# Reading a thioesterase interface, change by change

A proline lies in a strand of the target, a thioesterase from Actinomycetota, with a histidine on one side and two arginines on the other. In the starting design, a 63-residue minibinder, aromatic side chains gather around its ring.

Target sequence: MYDVPVRWSDMDAYGHVNNARFLTLYEEARVAMFFVGARAHGLGSFEEGIVIARHEIDYLRPVDFGDPVRVEMWISALKTASFTVDYELYDDGVLASKARSVCVPYNLAEGHPRRLSAEEKDFLTPYWIRS

Starting binder: MTLYEVVKSFLGDEDDEFAIRFWVREFTELAKKYFKDEEAKKRLYEKNPDYKDFFEDIEKALQ

Predicted structure:
């Protein structure tokens, strides 16, 4: 669960968050999880790189300028070379967007995809919601 | 074997089509980049020991 500020620059002409800017809101939540949260757990390898292979967004309600939105995140699939992040975005307690990202671990320094390490899987497993 | 099949076999339990296709695209480009560059391949294999057979299978499938 992450509170993400809504910035004035995110607004369109009607004072609603521009649809493209939802990607930025979701990215800020991911950064908090992978860089801040993983680093606090002693894991720095996500900084080597993660690439989004597919991103899906449902826009359920407009989001107005105001208080931070709340982003809830979990893992819906955890595999050898990918993991899927599911999101729900709440504005003032009301569900305003849903999203899904297929994340592929990457080695930016070497320029190729990589598999998840055992340590990375261990970090992600508590967030993994199995059906 | 197709490139897709080579990647899918290498990755084991990976079944997300977009992840597999991303790997196919990336390793296709890497194989082109490292064509006849044995030093680059050697560095890749030193850092990723199980990539040697995988990369050779990619190269074979591209022929």
């Amino acid at each position: 669960m992450y509170d993400v500020p809504v910035r004035w620059s995110d607004m369109d002409a009607y004072g609603h968050v521009n649809n493209a800017r939802f990607l930025t809101l979701y990215e800020e939540a991911r950064v908090a999880m992978f860089f801040v949260g993983a680093r606090a757990h002693g894991l720095g390898s996500f900084e080597e790189g993660i690439v989004i292979a597919r991103h899906e967004i449902d826009y359920l309600r407009p989001v107005d300028f105001g208080d931070p939105v709340r982003v809830e995140m979990w893992i819906s699939a955890l595999k050898t070379a990918s993991f899927t992040v599911d999101y729900e975005l709440y504005d003032d307690g009301v569900l305003a967007s849903k999203a899904r990202s297929v994340c592929v671990p990457y080695n930016l320094a070497e320029g190729h995809p990589r598999r998840l390490s055992a340590e990375e899987k261990d970090f992600l497993t508590p967030y993994w919601i199995r059906s | 074997m197709t490139l897709y099949e080579v990647v899918k076999s290498f990755l084991g339990d990976e079944d997300d089509e977009f992840a597999i296709r991303f790997w196919v695209r990336e390793f296709t480009e890497l194989a082109k980049k490292y064509f006849k560059d044995e030093e680059a391949k050697k560095r890749l294999y030193e850092k990723n020991p199980d990539y040697k057979d995988f990369f050779e299978d990619i190269e074979k499938a591209l022929q």

All structures and binding effects here are computed, and none has been measured. Changes are always to the binder, residues numbered above 63 always belong to the target, and each variant is compared with the parent sequence, the best design up to that point.

## 1. Position 48

Q: Binder Asn48, in a loop, hydrogen-bonds to target Glu110. Does p.Asn48His favour binding or disfavour it?

A: Disfavours it, by prediction, so the parent sequence stands. Histidine keeps the bond and rests against Glu110, but binder Tyr51 lets go of His112 and Pro113. The ring may unsettle its neighbours.

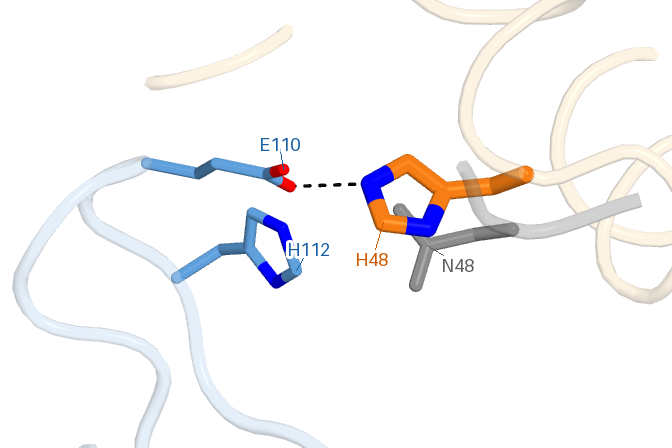
p.Asn48His beside target Glu110 and His112, with the old side chain gray, the new one orange and target residues blue. Dashes in these pictures mark polar contacts in a single prediction; only those that persist from model to model count as bonds in the text.

## 2. Positions 22 and 51

Q: Binder Phe22, in helix 2, lies against target Val51, Val104, Tyr106 and Pro113. Binder Tyr51, in helix 4, touches His112 and bonds to the Pro113 backbone. Assume p.Phe22Leu/p.Tyr51Val were introduced. Is binding predicted to drop?

A: Yes, sharply, and the pair is discarded. Leu22 reaches only the target's valines, and the binder's new valine makes no lasting contact. Smaller side chains probably leave this surface poorly covered, though either change could be responsible.

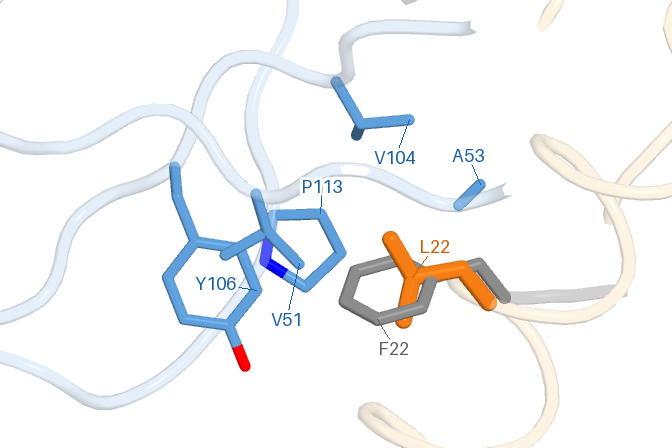
p.Phe22Leu with target Val51, Ala53, Val104, Tyr106 and Pro113.

## 3. Positions 18 and 29

Q: In binder helix 2, Phe18 leans on target Arg54, while Glu29 has no steady partner. How's binding affected by p.Phe18Tyr/p.Glu29Arg?

A: Positively, in the model, and this variant becomes the parent sequence. Tyr18 keeps the packing and adds a hydrogen bond to target Arg54. Arg29 bonds to the Gly111 backbone, plausibly because arginine offers a donor that glutamate lacks. Either change, or both, may help.

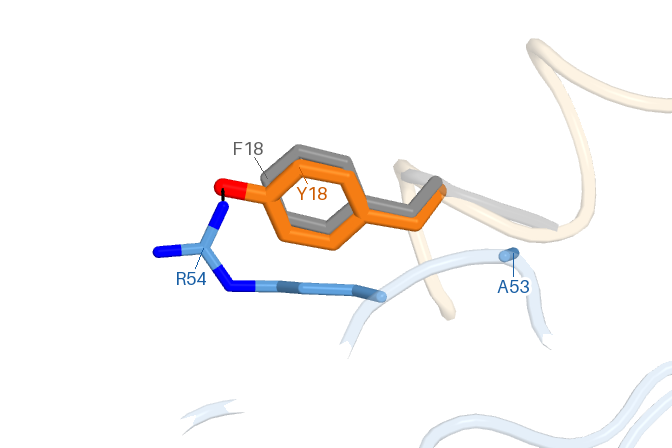
p.Phe18Tyr with target Ala53 and Arg54.

## 4. Positions 10 and 51

Q: Binder Phe10, in helix 1, meets target Arg115 through packing and a backbone hydrogen bond; binder Tyr51 contacts His112 and Pro113. Is p.Phe10Gln/p.Tyr51Asn tolerated without loss of affinity?

A: No, much predicted affinity is lost, and neither change is kept. Both new amides hydrogen-bond to Arg115, but the aromatic packing disappears. Polar bonds, which compete with water, seem a poor exchange for it.

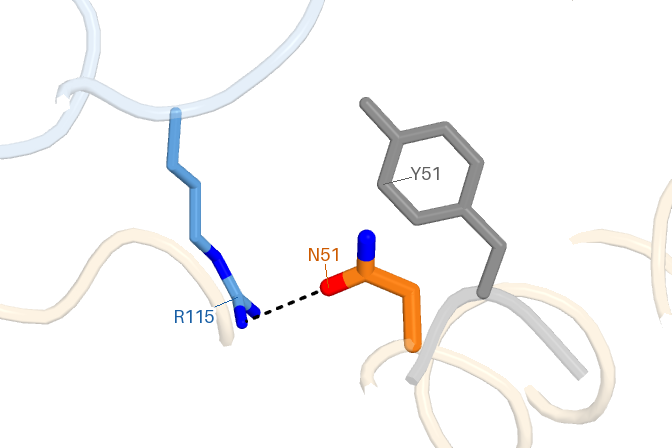
p.Tyr51Asn near target Arg115, with the old binder laid onto the new pose.

## 5. Position 22

Q: Binder Phe22 occupies the patch formed by target Val51, Val104, Tyr106 and Pro113. What impact does p.Phe22Trp have on binding strength?

A: Computed binding strength falls steeply, so phenylalanine stays. Tryptophan keeps those partners and adds target Ala53, yet binder Leu11 loses its bond to Thr80, and binder Glu14 leaves Ala81. The larger ring may shift the binder against that target loop.

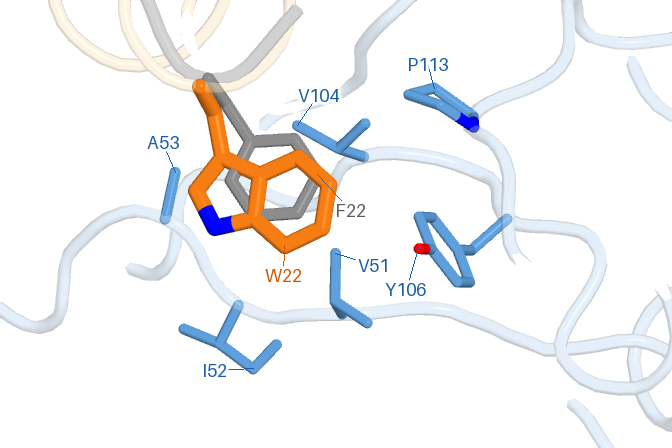
p.Phe22Trp with target Val51, Ile52, Ala53, Val104, Tyr106 and Pro113.

## 6. Positions 11 and 47

Q: Binder Leu11, in helix 1, touches Ala81 and bonds through its backbone to Thr80; Lys47, in helix 3, rests on Glu110. Does p.Leu11His/p.Lys47Asn favour binding or disfavour it?

A: Disfavours it, as modelled, leaving the parent sequence in place. His11 retains leucine's contacts and Asn47 hydrogen-bonds to Glu110. However, binder Asp13 releases Thr80, and this loop rearrangement may contribute.

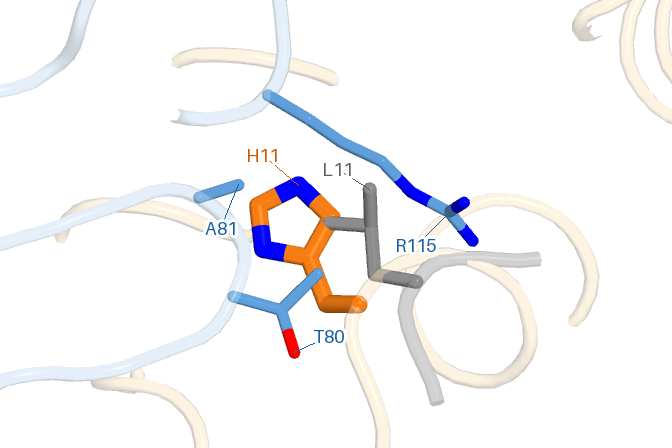
p.Leu11His with target Thr80, Ala81 and Arg115.

## 7. Position 27

Q: Binder Phe27, in helix 2, sits against target Pro113. Assume p.Phe27Tyr were introduced. Is binding predicted to drop?

A: No, it is predicted to stay about level, and the change is not adopted. Tyr27 touches His112 and Pro113, hydrogen-bonding to the former and to the latter's backbone. Bonds lost from binder Phe10 and Asp13 perhaps cancel the gain.

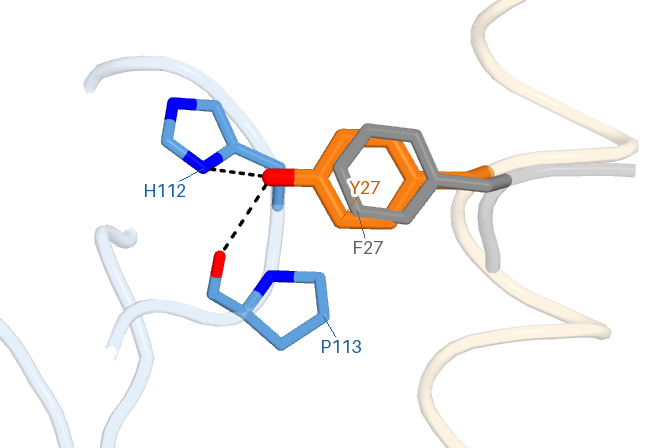
p.Phe27Tyr with target His112 and Pro113.

## 8. Position 47

Q: Binder Lys47 lies along target Glu110. How's binding affected by p.Lys47Arg?

A: It isn't, really, in the prediction, so lysine remains. Arginine forms a salt bridge with Glu110, while binder Asp50 loses its bridge to Arg115 and binder Tyr51 its bond to Pro113. The trade appears roughly even.

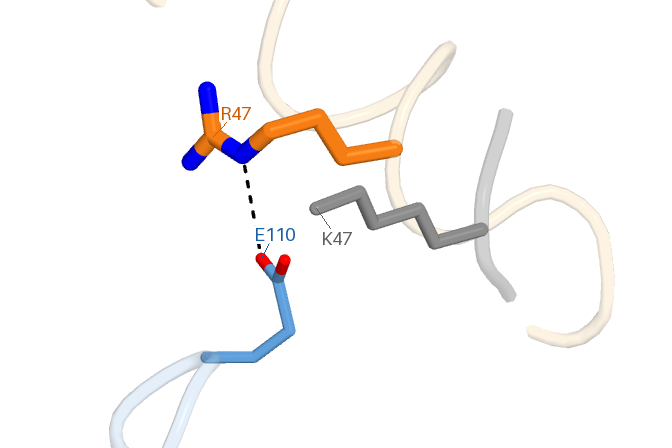
p.Lys47Arg with target Glu110.

## 9. Positions 13 and 23

Q: Binder Asp13, in a loop, hydrogen-bonds to Thr80; Trp23, in helix 2, nestles against Ala81, Pro113 and Arg114. Is p.Asp13Leu/p.Trp23Asp tolerated without loss of affinity?

A: No, predicted affinity falls heavily, and the variant is dropped. It cannot be placed reliably on the target, so its contacts are unknown. Replacing a large packed ring with a small charge is probably costly, but leucine also removes a hydrogen-bonding side chain.

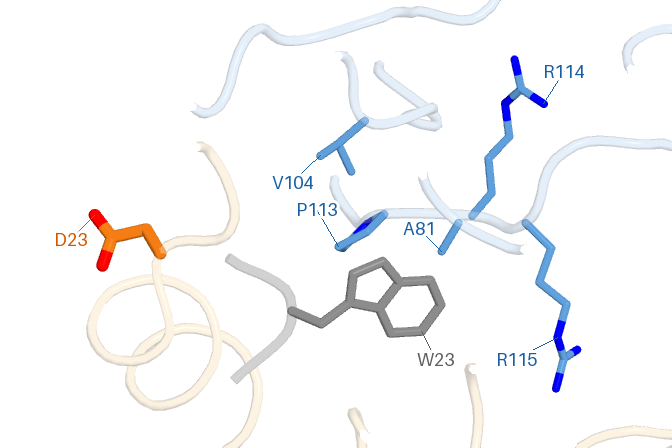
p.Trp23Asp laid onto the earlier design's pose, with target Ala81, Val104, Pro113, Arg114 and Arg115.

## 10. Positions 10 and 22

Q: Binder Phe10 contacts Arg115, and binder Phe22 spans the hydrophobic patch. What impact does p.Phe10Tyr/p.Phe22Ile have on binding strength?

A: Modelled binding strength decreases greatly, and both phenylalanines stay. Tyr10 still touches Arg115 but lacks the backbone bond. Ile22 exchanges target Val51 and Val104 for Ala53, and binder Glu26 loses its bond to Tyr106. A branched side chain may fit worse than a flat ring, though its effect is not isolated.

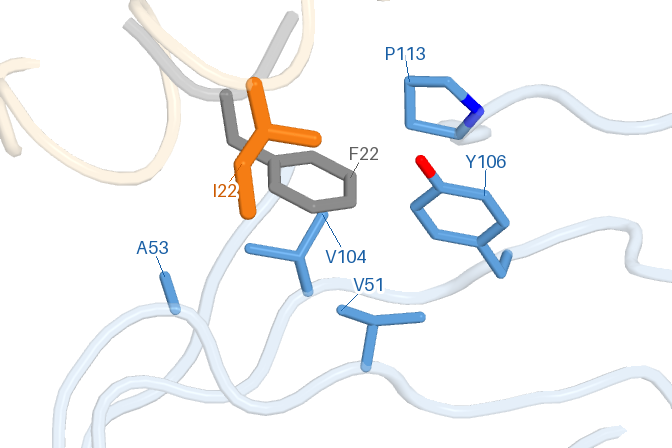
p.Phe22Ile with target Val51, Ala53, Val104, Tyr106 and Pro113.

## 11. Position 29

Q: Binder Arg29 hydrogen-bonds to the backbone of target Gly111. Does p.Arg29Met favour binding or disfavour it?

A: Strongly disfavours it, by computation, so arginine is retained. Methionine is long but cannot donate that bond, and finds no steady partner. This suggests that Arg29 contributes to the gain in variant 3.

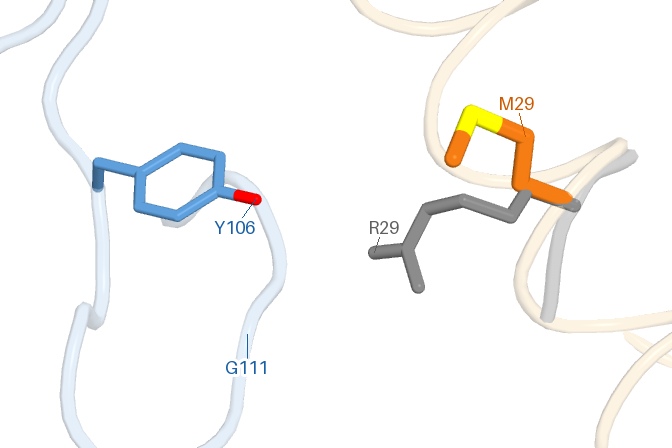
p.Arg29Met with target Tyr106 and Gly111.

## 12. Position 59

Q: Binder Glu59, in helix 4, has no lasting contact with the target. Assume p.Glu59Ile were introduced. Is binding predicted to drop?

A: No, it's predicted to rise, and Ile59 joins the parent sequence. It too stays clear of the target, while binder Phe27 and Leu30 now settle against His112. The helices may adjust, but the contacts do not show how.

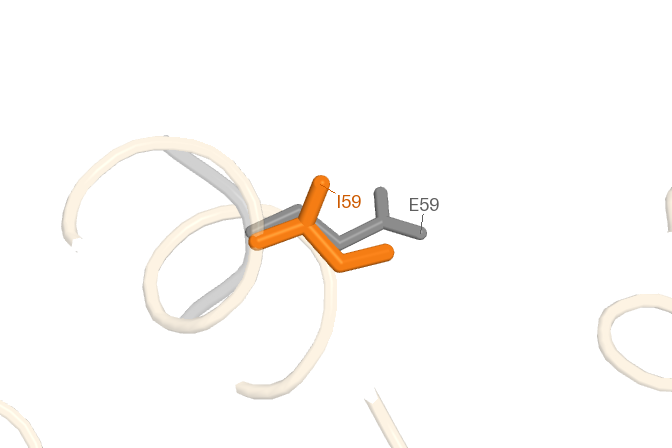
p.Glu59Ile, with no target residue near enough to draw.

## 13. Positions 10 and 27

Q: Binder Phe10 lies on Arg115, and binder Phe27 on His112 and Pro113. Is p.Phe10Leu/p.Phe27Arg tolerated without loss of affinity?

A: No, a large loss is predicted, and the pair is set aside. Leu10 keeps only the backbone bond, Arg27 has no stable target contact, and binder Glu14 leaves Ala81. Losing either ring's packing could explain this.

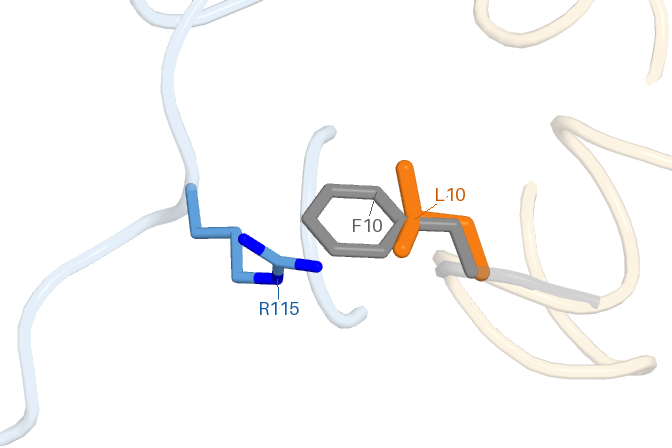
p.Phe10Leu with target Arg115.

## 14. Positions 38 and 55

Q: Neither Glu38, in binder helix 3, nor Phe55, in helix 4, steadily touches the target. What impact does p.Glu38Lys/p.Phe55Val have on binding strength?

A: Predicted strength is essentially unaffected, and the parent sequence stands. Both new residues also lie off the interface. Target His112 trades binder Phe27 for binder Leu44, apparently at little cost.

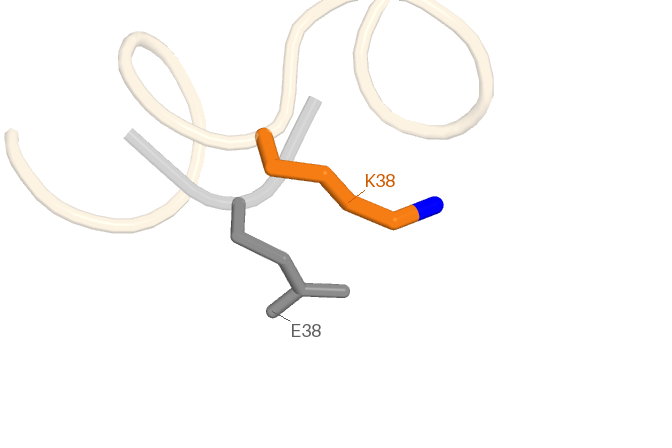
p.Glu38Lys, with no target residue close enough to show.

## 15. Positions 13 and 51

Q: Binder Asp13 touches Lys79 and bonds to Thr80; binder Tyr51 meets His112 and Pro113. Does p.Asp13Glu/p.Tyr51Gln favour binding or disfavour it?

A: Disfavours it, in the model, so neither change carries forward. Both positions lose their target contacts. Glutamate preserves the charge but may be too long for this loop, while glutamine lacks tyrosine's flat face.

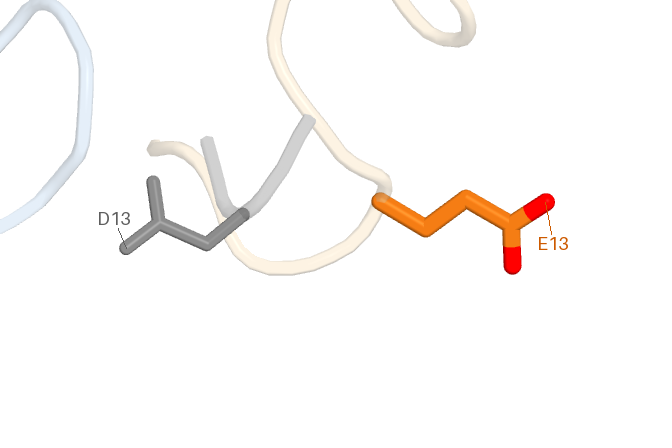
p.Asp13Glu, with the old binder laid onto the new pose and no target residue near enough to draw.

## 16. Positions 10 and 48

Q: Binder Phe10 rests against Arg115, and binder Asn48 bonds to Glu110. Assume p.Phe10His/p.Asn48His were introduced. Is binding predicted to drop?

A: Yes, it is, and the parent sequence is unchanged. His10 keeps only the backbone bond to Arg115, while His48 touches and bonds to Glu110. His48 alone is unfavourable in variant 1, so it may account for some of this loss.

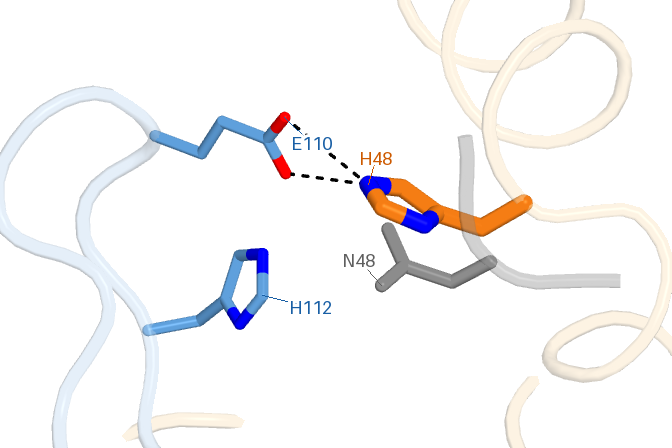
p.Asn48His with target Glu110 and His112.

## 17. Positions 16 and 50

Q: In the binder's loops, Asp16 touches target Val102 and Asp50 forms a salt bridge with Arg115. How's binding affected by p.Asp16Asn/p.Asp50Gly?

A: Positively, by prediction, and both changes enter the parent sequence. Asn16 still touches Val102, Gly50 gives up the bridge, and binder Asn48 gains a bond to His112. A neutral amide may sit more comfortably than a charge beside valine, or glycine may relax its loop.

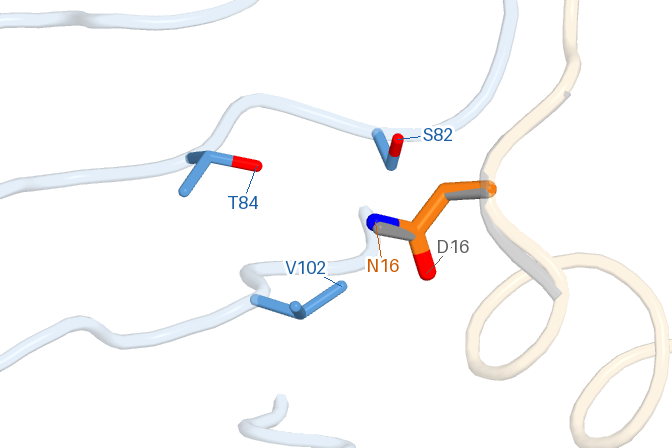
p.Asp16Asn with target Ser82, Thr84 and Val102.

## 18. Position 16

Q: Binder Asn16 rests against target Val102. Is p.Asn16Asp tolerated without loss of affinity?

A: No, computed affinity is lost, so asparagine stays. Aspartate makes the same contact, but pulling water away from its charge probably costs more. Because binder Gly50 is held constant, this variant isolates a benefit from Asn16.

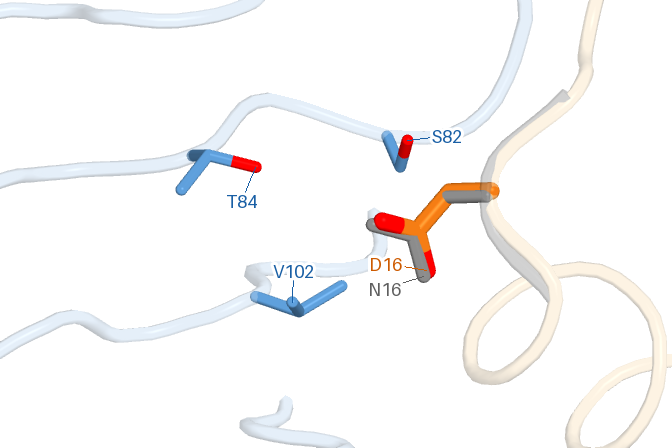
p.Asn16Asp with target Ser82, Thr84 and Val102.

## What this target wants

The best design is variant 17, carrying p.Phe18Tyr/p.Glu29Arg, p.Glu59Ile and p.Asp16Asn/p.Asp50Gly. It is predicted to bind far better than the start, with a confidently modelled interface.

Final binder: MTLYEVVKSFLGDEDNEYAIRFWVREFTRLAKKYFKDEEAKKRLYEKNPGYKDFFEDIIKALQ

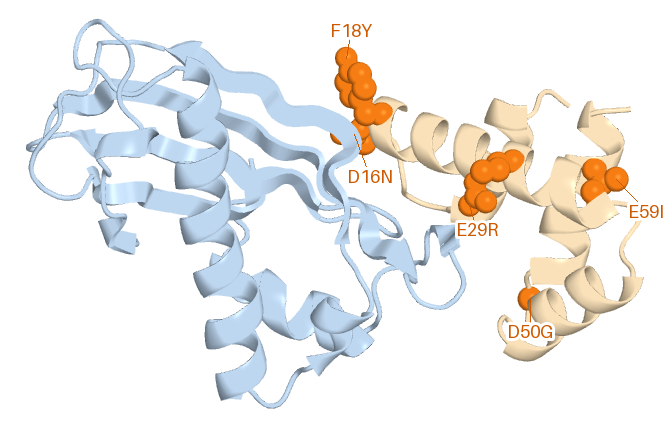
The final complex, with the target pale blue, the binder pale orange and side chains that differ from the start as orange spheres.

The predictions favour an aromatic face on binder helix 2, with Phe22, Trp23 and Phe27 surrounding target Pro113. Position 27 accepts tyrosine, whereas every variant replacing Phe22 fares far worse. Around this core they favour hydrogen bonds from binder Tyr18 to target Arg54, binder Glu26 to Tyr106, and especially binder Arg29 to the Gly111 backbone.

On the binder's flanks, they favour phenylalanine at 10 against Arg115, Leu11 and the acidic residues 13 to 15 along the target's Lys79 to Ser82 loop, neutral asparagine at 16 beside Val102, and asparagine at 48 near Glu110. Lysine or arginine serves at 47, and isoleucine at 59 seems to help indirectly.

They argue against extra bulk at 22, a negative charge at 16, histidine at 48 and losing the donor at 29. Paired changes also counsel caution about removing the binder's rings at 10, 23, 27 or 51, although Tyr51 has no steady target contact in the final model.